# A minibinder on a Bacteroides pyruvyl transferase family protein

The surface this binder covers centers on a helical stretch where leucines, isoleucines and a phenylalanine lie among positively charged side chains, with loops nearby. It belongs to a polysaccharide pyruvyl transferase family protein from Bacteroides. All structures here are models, and their effects on binding are computed, not measured.

Target sequence: MMKIGLLSLHKNANYGWVLQCYALLSILKSLGHDVTYIDKVDFVEKKKKVIIKSQIKTFLRLILGKKKVNSNINPFFLKYITPRTSEIRSIKGLDKLQHFDAVIVGSDQVWRPLYVHPIENYYLDFVKNSACKKISYAASFGTDKAEYSASEIQICGNLLKLFHAVSIRESSAIGLIRDVYRWQTVPLVHVLDPTLLLCQADYDKLIGDSDSVAFNGNLFCYLLDMTSEKGSIVRKLESDLQKKAYSIQLNTSTMPSVENWLKAFKDADFVFTDSYHGCIFSIIFRKPFIVMGNRSRGLARFTSLLEMFGLMDLMIESSQELTSTRIDRCLSIDWIEVEECIAKYQNISITFLKTALDNC

Starting binder, 79 residues: MTVREFRELLKQLSAGEAAQVFREMMEEYAKSSEKRALLEELYMIAREMAIDPSNKDALGRKAEDVVRRAMALLRRENQ

Modelled complex:
Amino acid sequence: MMKIGLLSLHKNANYGWVLQCYALLSILKSLGHDVTYIDKVDFVEKKKKVIIKSQIKTFLRLILGKKKVNSNINPFFLKYITPRTSEIRSIKGLDKLQHFDAVIVGSDQVWRPLYVHPIENYYLDFVKNSACKKISYAASFGTDKAEYSASEIQICGNLLKLFHAVSIRESSAIGLIRDVYRWQTVPLVHVLDPTLLLCQADYDKLIGDSDSVAFNGNLFCYLLDMTSEKGSIVRKLESDLQKKAYSIQLNTSTMPSVENWLKAFKDADFVFTDSYHGCIFSIIFRKPFIVMGNRSRGLARFTSLLEMFGLMDLMIESSQELTSTRIDRCLSIDWIEVEECIAKYQNISITFLKTALDNC
Amino acid sequence: MTVREFRELLKQLSAGEAAQVFREMMEEYAKSSEKRALLEELYMIAREMAIDPSNKDALGRKAEDVVRRAMALLRRENQ
Repeated sequence: MMKIGLLSLHKNANYGWVLQCYALLSILKSLGHDVTYIDKVDFVEKKKKVIIKSQIKTFLRLILGKKKVNSNINPFFLKYITPRTSEIRSIKGLDKLQHFDAVIVGSDQVWRPLYVHPIENYYLDFVKNSACKKISYAASFGTDKAEYSASEIQICGNLLKLFHAVSIRESSAIGLIRDVYRWQTVPLVHVLDPTLLLCQADYDKLIGDSDSVAFNGNLFCYLLDMTSEKGSIVRKLESDLQKKAYSIQLNTSTMPSVENWLKAFKDADFVFTDSYHGCIFSIIFRKPFIVMGNRSRGLARFTSLLEMFGLMDLMIESSQELTSTRIDRCLSIDWIEVEECIAKYQNISITFLKTALDNC
Repeated sequence: MTVREFRELLKQLSAGEAAQVFREMMEEYAKSSEKRALLEELYMIAREMAIDPSNKDALGRKAEDVVRRAMALLRRENQ
């Protein structure tokens, strides 16, 4: 039994983020550890002018009004992401975290400079106790492209040398670490997103009594952003499948609770998504699905996931690729074969955690 | 934050910096013709201040008027 600090992205309004955080907490607790979520928010030294511009924009948004985005993720966070520290807003606050036997950098795009500030905190620069194990579990750069500055490459590379165990979510991270940044560290392990470490029954427990919620369709469309092309895909799917769409977009007034978001996958007959975790929960609930990729923004997350399970042909990059043959292919997924792949990678992933957290 | 505090913050930016902020906000509100028009007024005030800095007190009062009209619009929408 170890005292473990779990570091993740700052709290945000993303279903995938909160569920991967929940799943990793749950697995670490089931392995017999005392796990605390480190409630860190991003902090950077900001120039005075940047602060002034931000204050002006915030005031203008307040007086002009914006559509209320219902953040039903916060109740789930408060209920399930526990125990947690108080909110940490500074390096001084992070420096107080010296009592853990291990600190784990969790999954999601924690190694992407655009999404975390400062990036060196996600290489555990604040862990000063040399006896504390530094571990990454399914950490992601979010891309196969080099996004680090020269100073970030040097700082983060020096910090990664101090890691006891390193696992990554996407196979493309191996090339970034070894070939592009040329970092030295322990052998890298390619592991599952934490959400795939839990089974459907675990998510059924979270859904609970939400069965009273009625959705206005069984073609579940979970989209991070809507475009006219995605709209045409929805209409073609409705026509070809003879099903009515239930659509949500991230950060809109249509966002359900986390429990009802999960129920939407459970109740779906077919899923259309442009989301990494949309793919994962389609797989968890054994639902036929299609995913819209965008080659110009990079496909590394989807490619890594879908190749792992032999599901690459469920990805389209344009509405022209959505043929009746492709839809039939989505409907004919061999779930027994997928389940065997899940079990294989679950064993690798759980073995990584057990080995990394072994006191010997 | 008050309208007066907004004006004091705005004074700490150059006219060009203020114009950039208002242009970015116009894009954020592109689908609301009334809100975009209010932001466009603020943008034009910032541009006029860049051309003639000696008129900044009068232009500051114009900016306060735009903000008060935005607040009135928001109150109507919330009824």

Each variant is compared with the parent sequence, the best design so far. Mutations and position numbers refer to the binder, while three-letter residue names refer to the target unless marked otherwise.

## The target helix and its edges

What do Q12F, L13F and M25N do together? They are expected to reduce affinity, and the model cannot place the variant reliably. In the parent sequence, positions 12 and 13 touch the target's Ile52, and position 25 lies against Lys57 and Leu60. Crowding by the rings or loss of the nonpolar methionine could be responsible.

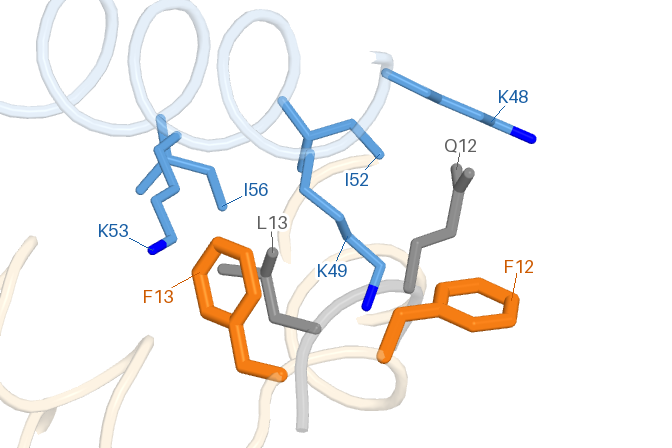
L13F and Q12F, laid onto the earlier pose near Lys49, Ile52, Lys53 and Ile56, with old side chains gray, new ones orange and target residues blue. Throughout, dashed lines are the polar contacts of just the one model drawn; some don't hold up in repeat predictions, and the text doesn't count them.

How do F6M, S14K and Y29L fare? The prediction hardly moves. The methionine keeps Phe59 and Leu60 and adds Ile56, while the lysine pairs with Glu45. The leucine trades a hydrogen bond to the Gly65 backbone for packing on Leu60 and Arg61. Gains and losses may cancel.

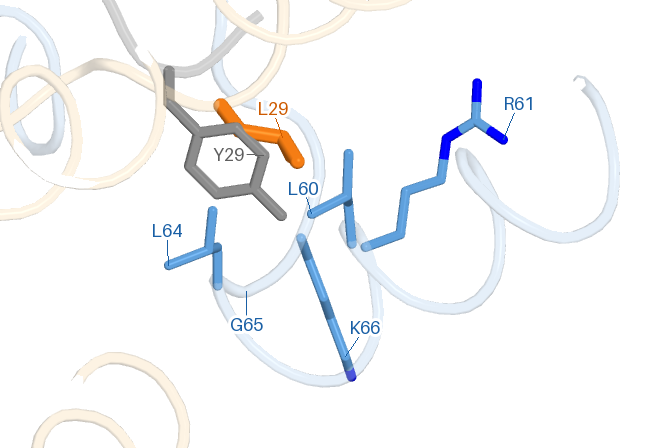
Y29L beside the target's Leu60, Arg61, Leu64 and Gly65, with the old binder laid onto the new pose.

What happens with Y43G? It is predicted to boost binding and joins the parent sequence. The tyrosine has no steady target contact, and glycine only grazes Leu114. Elsewhere, the binder's Phe6 gains Ile56 and its Leu39 gains Leu60, so removing the ring may let the binder settle more closely.

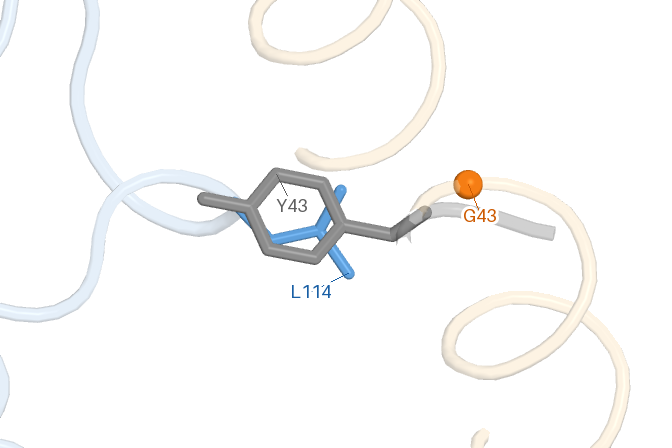
Y43G near the target's Leu114, with the old binder laid onto the new pose.

How does the model treat Q12R, L13A and A70P? This variant is far less likely to bind, and its pose is uncertain. The original residues touch Ile52, Ile56 and Ile63, respectively. Arginine adds charge near target lysines, alanine removes nonpolar surface, and proline may distort helix 4. Their effects cannot be separated.

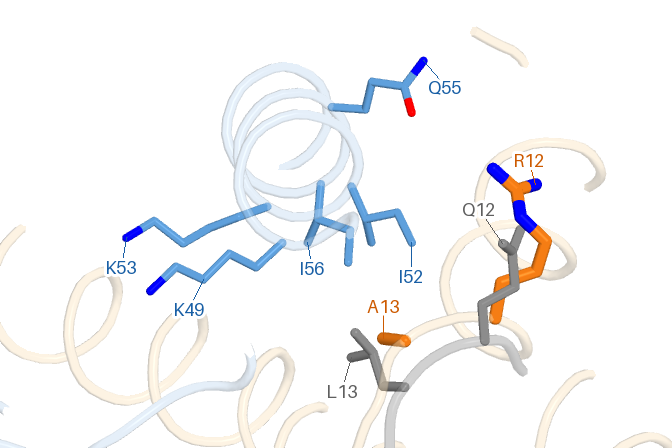
L13A and Q12R near the target's Lys49, Ile52, Lys53 and Ile56.

What about L13W alone? It is expected to reduce affinity sharply, again with no dependable pose. The leucine rests on Ile56, and tryptophan probably does not fit that space.

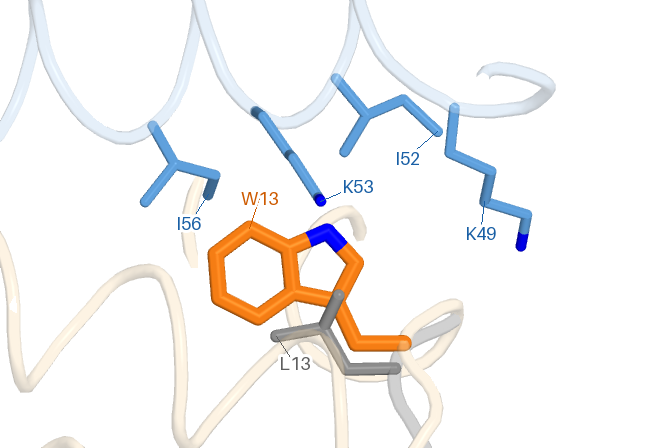
L13W beside the target's Ile52, Lys53 and Ile56.

What is the effect of A70V? It is computed to be unfavorable. Valine keeps alanine's contact with Ile63 and adds Leu64, but the binder's Val67 loses Ile63. The branched side chain may displace neighboring packing.

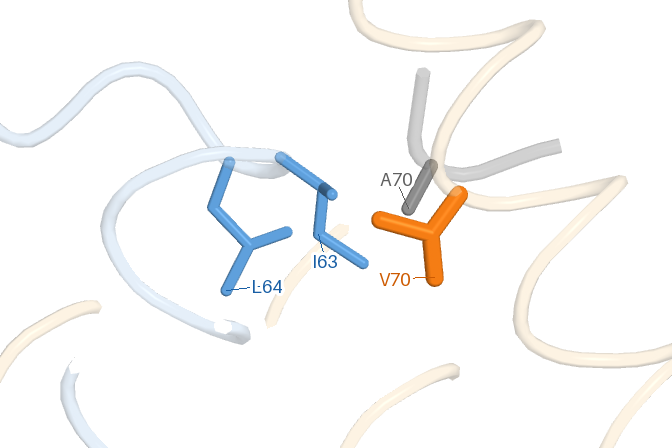
A70V against the target's Ile63 and Leu64.

## Binder helices 2 and 3

Where do Q20R, Y29D and S33D leave the design? They come out behind in the prediction. The arginine swaps a hydrogen bond to Lys53 for a salt bridge with Glu45. Position 29 loses its packing on Leu64. At 33, aspartate pairs with Lys230 and Arg297 but approaches the like charges of Asp225 and Asp274. New salt bridges alone do not ensure a better prediction.

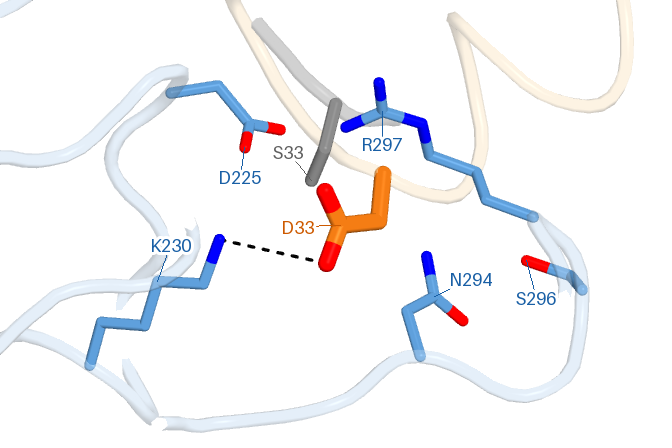
S33D among the target's Asp225, Lys230, Asn294 and Arg297.

How do K31L and R36F compare? The pair is predicted to boost binding greatly and enters the parent sequence. The original arginine hydrogen-bonds to Tyr115 but sits near the positive Arg297, whereas phenylalanine packs against Arg297. Position 31 gives up a backbone hydrogen bond to Asp225 and contact with Met255. Relieved repulsion is a plausible cause, though neither mutation is tested alone.

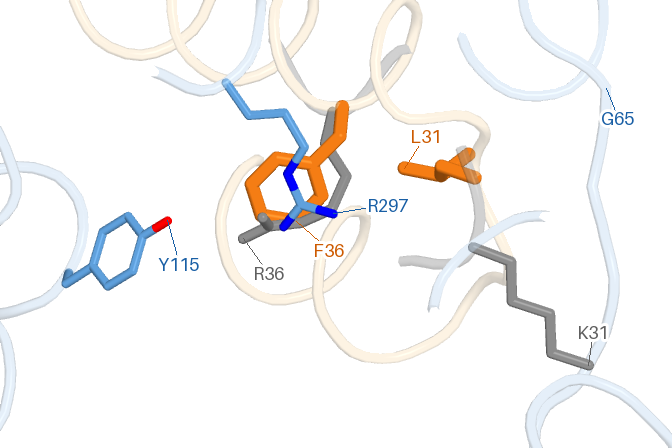
K31L and R36F near the target's Gly65, Tyr115 and Arg297, with the old binder laid onto the new pose.

What does Q20Y change? Predicted binding stays about level. A hydrogen bond to Lys53 gives way to ring packing on Val44 and Lys49, apparently an even exchange.

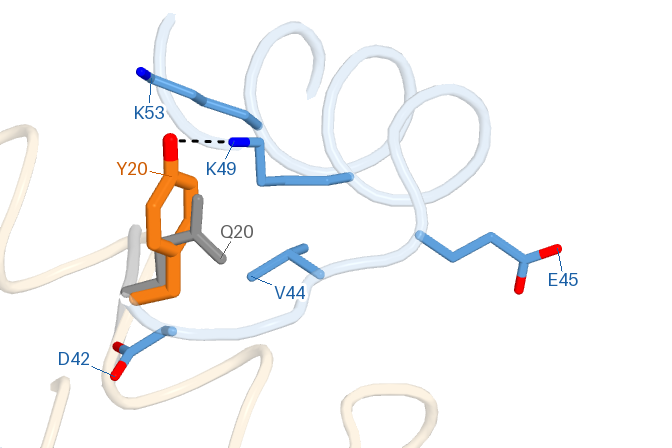
Q20Y near the target's Val44, Lys49 and Lys53.

And M25Y? It is expected to enhance affinity and is kept. Methionine touches Lys57 and Leu60. Tyrosine packs across Leu60, Arg61 and Leu64 and hydrogen-bonds to the backbone of Leu60 and Gly65. A ring with a polar tip seems well suited to this end of the target helix.

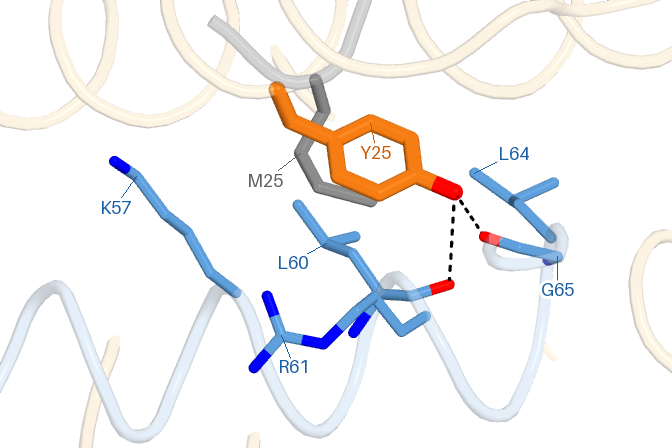
M25Y against the target's Leu60, Arg61, Leu64 and Gly65.

What does S33D do by itself? The model sees little difference. Serine's side-chain hydrogen bond to Asp225 is replaced by salt bridges with Lys230 and Arg297 and a hydrogen bond to Asn294. Repulsion from Asp225 and Asp274 may offset these gains.

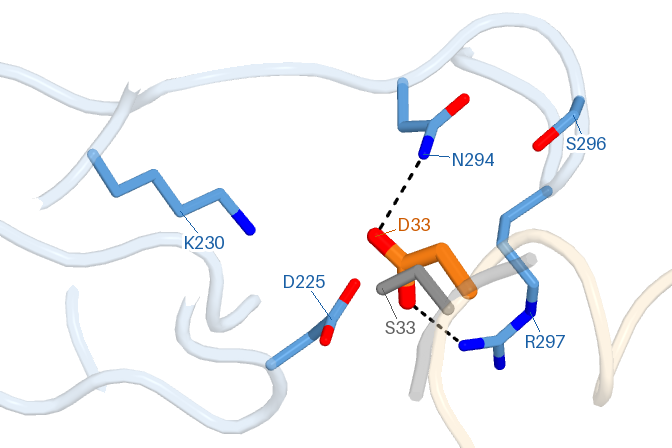
S33D between the target's Asp225, Lys230 and Arg297.

How does the combination Q20R, E27D and L39A perform? It comes out ahead in the prediction, and all three are carried forward. Arginine turns a hydrogen bond with Glu45 into a salt bridge and bonds to the Phe43 backbone, despite nearby Lys53. Position 27 moves from touching Asn12 to hydrogen-bonding with His10. Alanine surrenders most of leucine's packing on Leu60 and Leu64, while the binder's Leu38 picks up Leu64. No single mutation can take the credit.

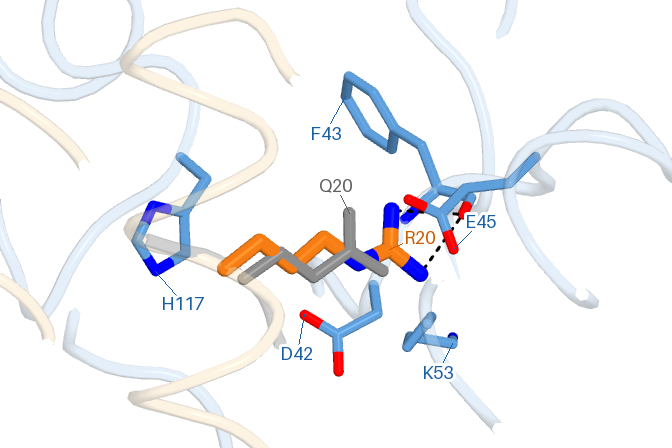
Q20R among the target's Asp42, Phe43, Glu45, Lys53 and His117.

## Contacts along the target loops

What follows from L31V and E40A? The computed effect is neutral. Position 31 only brushes the target either way. Alanine forfeits glutamate's salt bridge with Arg112 and hydrogen bond to Tyr115, suggesting that these contribute little overall.

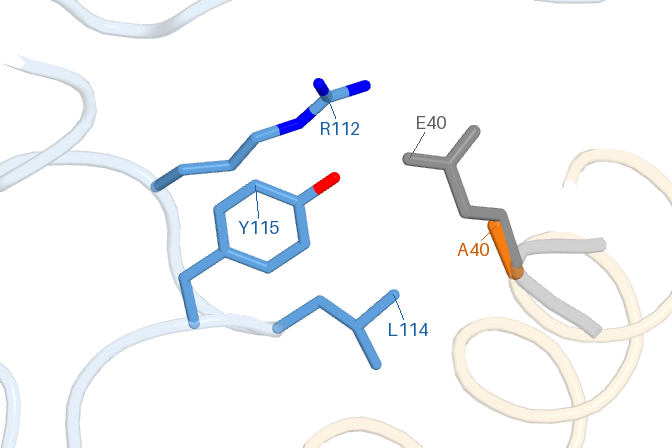
E40A near the target's Arg112, Leu114 and Tyr115.

What does the reversal Y25M bring? It is predicted to diminish binding. Methionine returns to Lys57 and Leu60, losing the hydrogen bonds to the target backbone and the packing on Arg61 and Leu64. Tyrosine is thus favored in both directions.

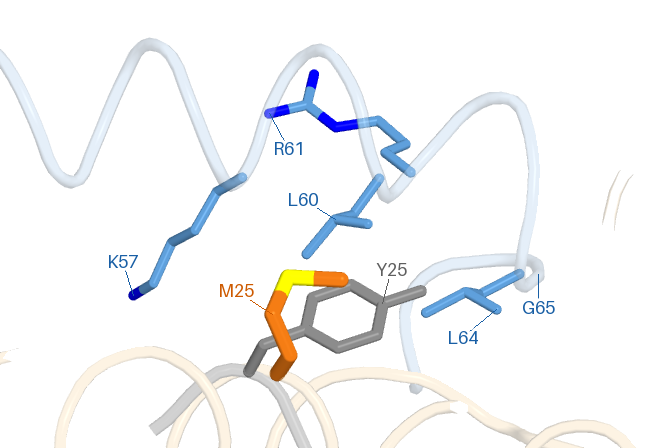
Y25M beside the target's Lys57, Leu60, Arg61, Leu64 and Gly65.

How does A30M turn out? It is about as likely to bind as the parent sequence, by the model. Methionine preserves alanine's backbone hydrogen bond with Lys67 and extends to Lys68, Val69 and Leu250. The contacts do not explain why this brings no gain.

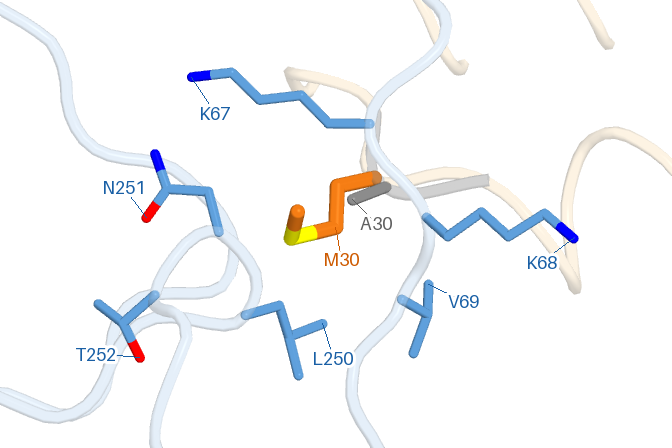
A30M near the target's Lys67, Lys68, Val69, Leu250 and Asn251.

What comes of R20T, Y29E and G43V? They are computed to be strongly unfavorable, with no trustworthy pose. Threonine cannot make the Glu45 salt bridge, glutamate removes a ring lying along Arg61 and Lys66 to Lys68, and valine restores bulk near Leu114. Any of these could contribute.

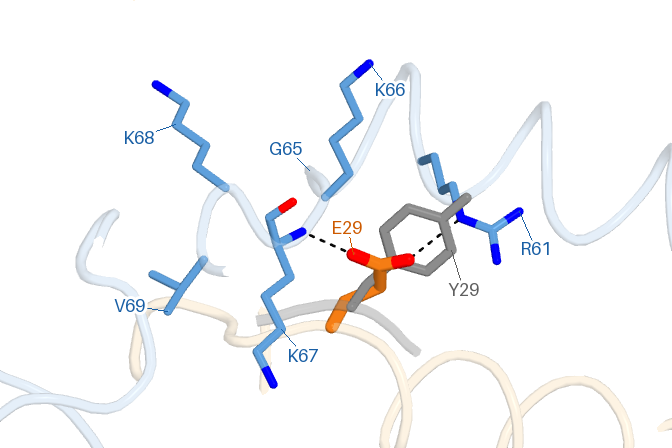
Y29E near the target's Arg61, Lys66, Lys67 and Lys68.

What about R47W? It falls far behind in the prediction. Tryptophan packs on Pro113, Tyr148, Ser149 and Glu152, but loses arginine's salt bridge with Glu152 and hydrogen bond to the Glu147 backbone. This acidic patch appears to prefer a positive hydrogen-bond donor.

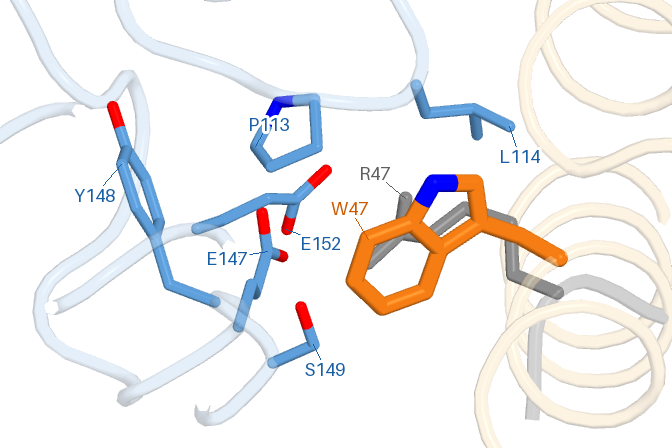
R47W among the target's Pro113, Glu147, Tyr148, Ser149 and Glu152.

## The whole interface

The best design carries Q20R, M25Y, E27D, K31L, R36F, L39A and Y43G. It has a confidently modeled interface and is predicted to bind far better than the start.

Final binder: MTVREFRELLKQLSAGEAARVFREYMDEYALSSEKFALAEELGMIAREMAIDPSNKDALGRKAEDVVRRAMALLRRENQ

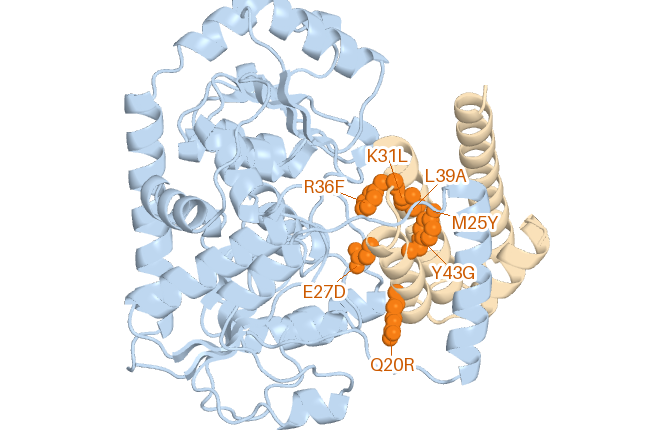
The final complex, with the target pale blue, the binder pale orange and side chains that differ from the start as orange spheres.

The predictions favor a close nonpolar fit along the target's Ile52, Ile56, Phe59, Leu60, Ile63 and Leu64. The binder's Phe6, Leu13 and Val67 help cover this strip, and its Tyr25 adds both packing and hydrogen bonds to the target backbone. Around the edges, they favor arginine at 47 facing Glu152 and a tiny residue at 43. Phenylalanine at 36 against Arg297 and arginine at 20 beside Glu45 also look suitable, although their gains come only in combinations.

The predictions argue against tryptophan at 13 or 47, valine at 70 and methionine at 25. Acidic residues at 29 are suspect too, though never tested alone. Extra packing at 30 and salt bridges at 33 offer no computed advantage, so fit and neighboring charges appear to matter more than simply adding contacts.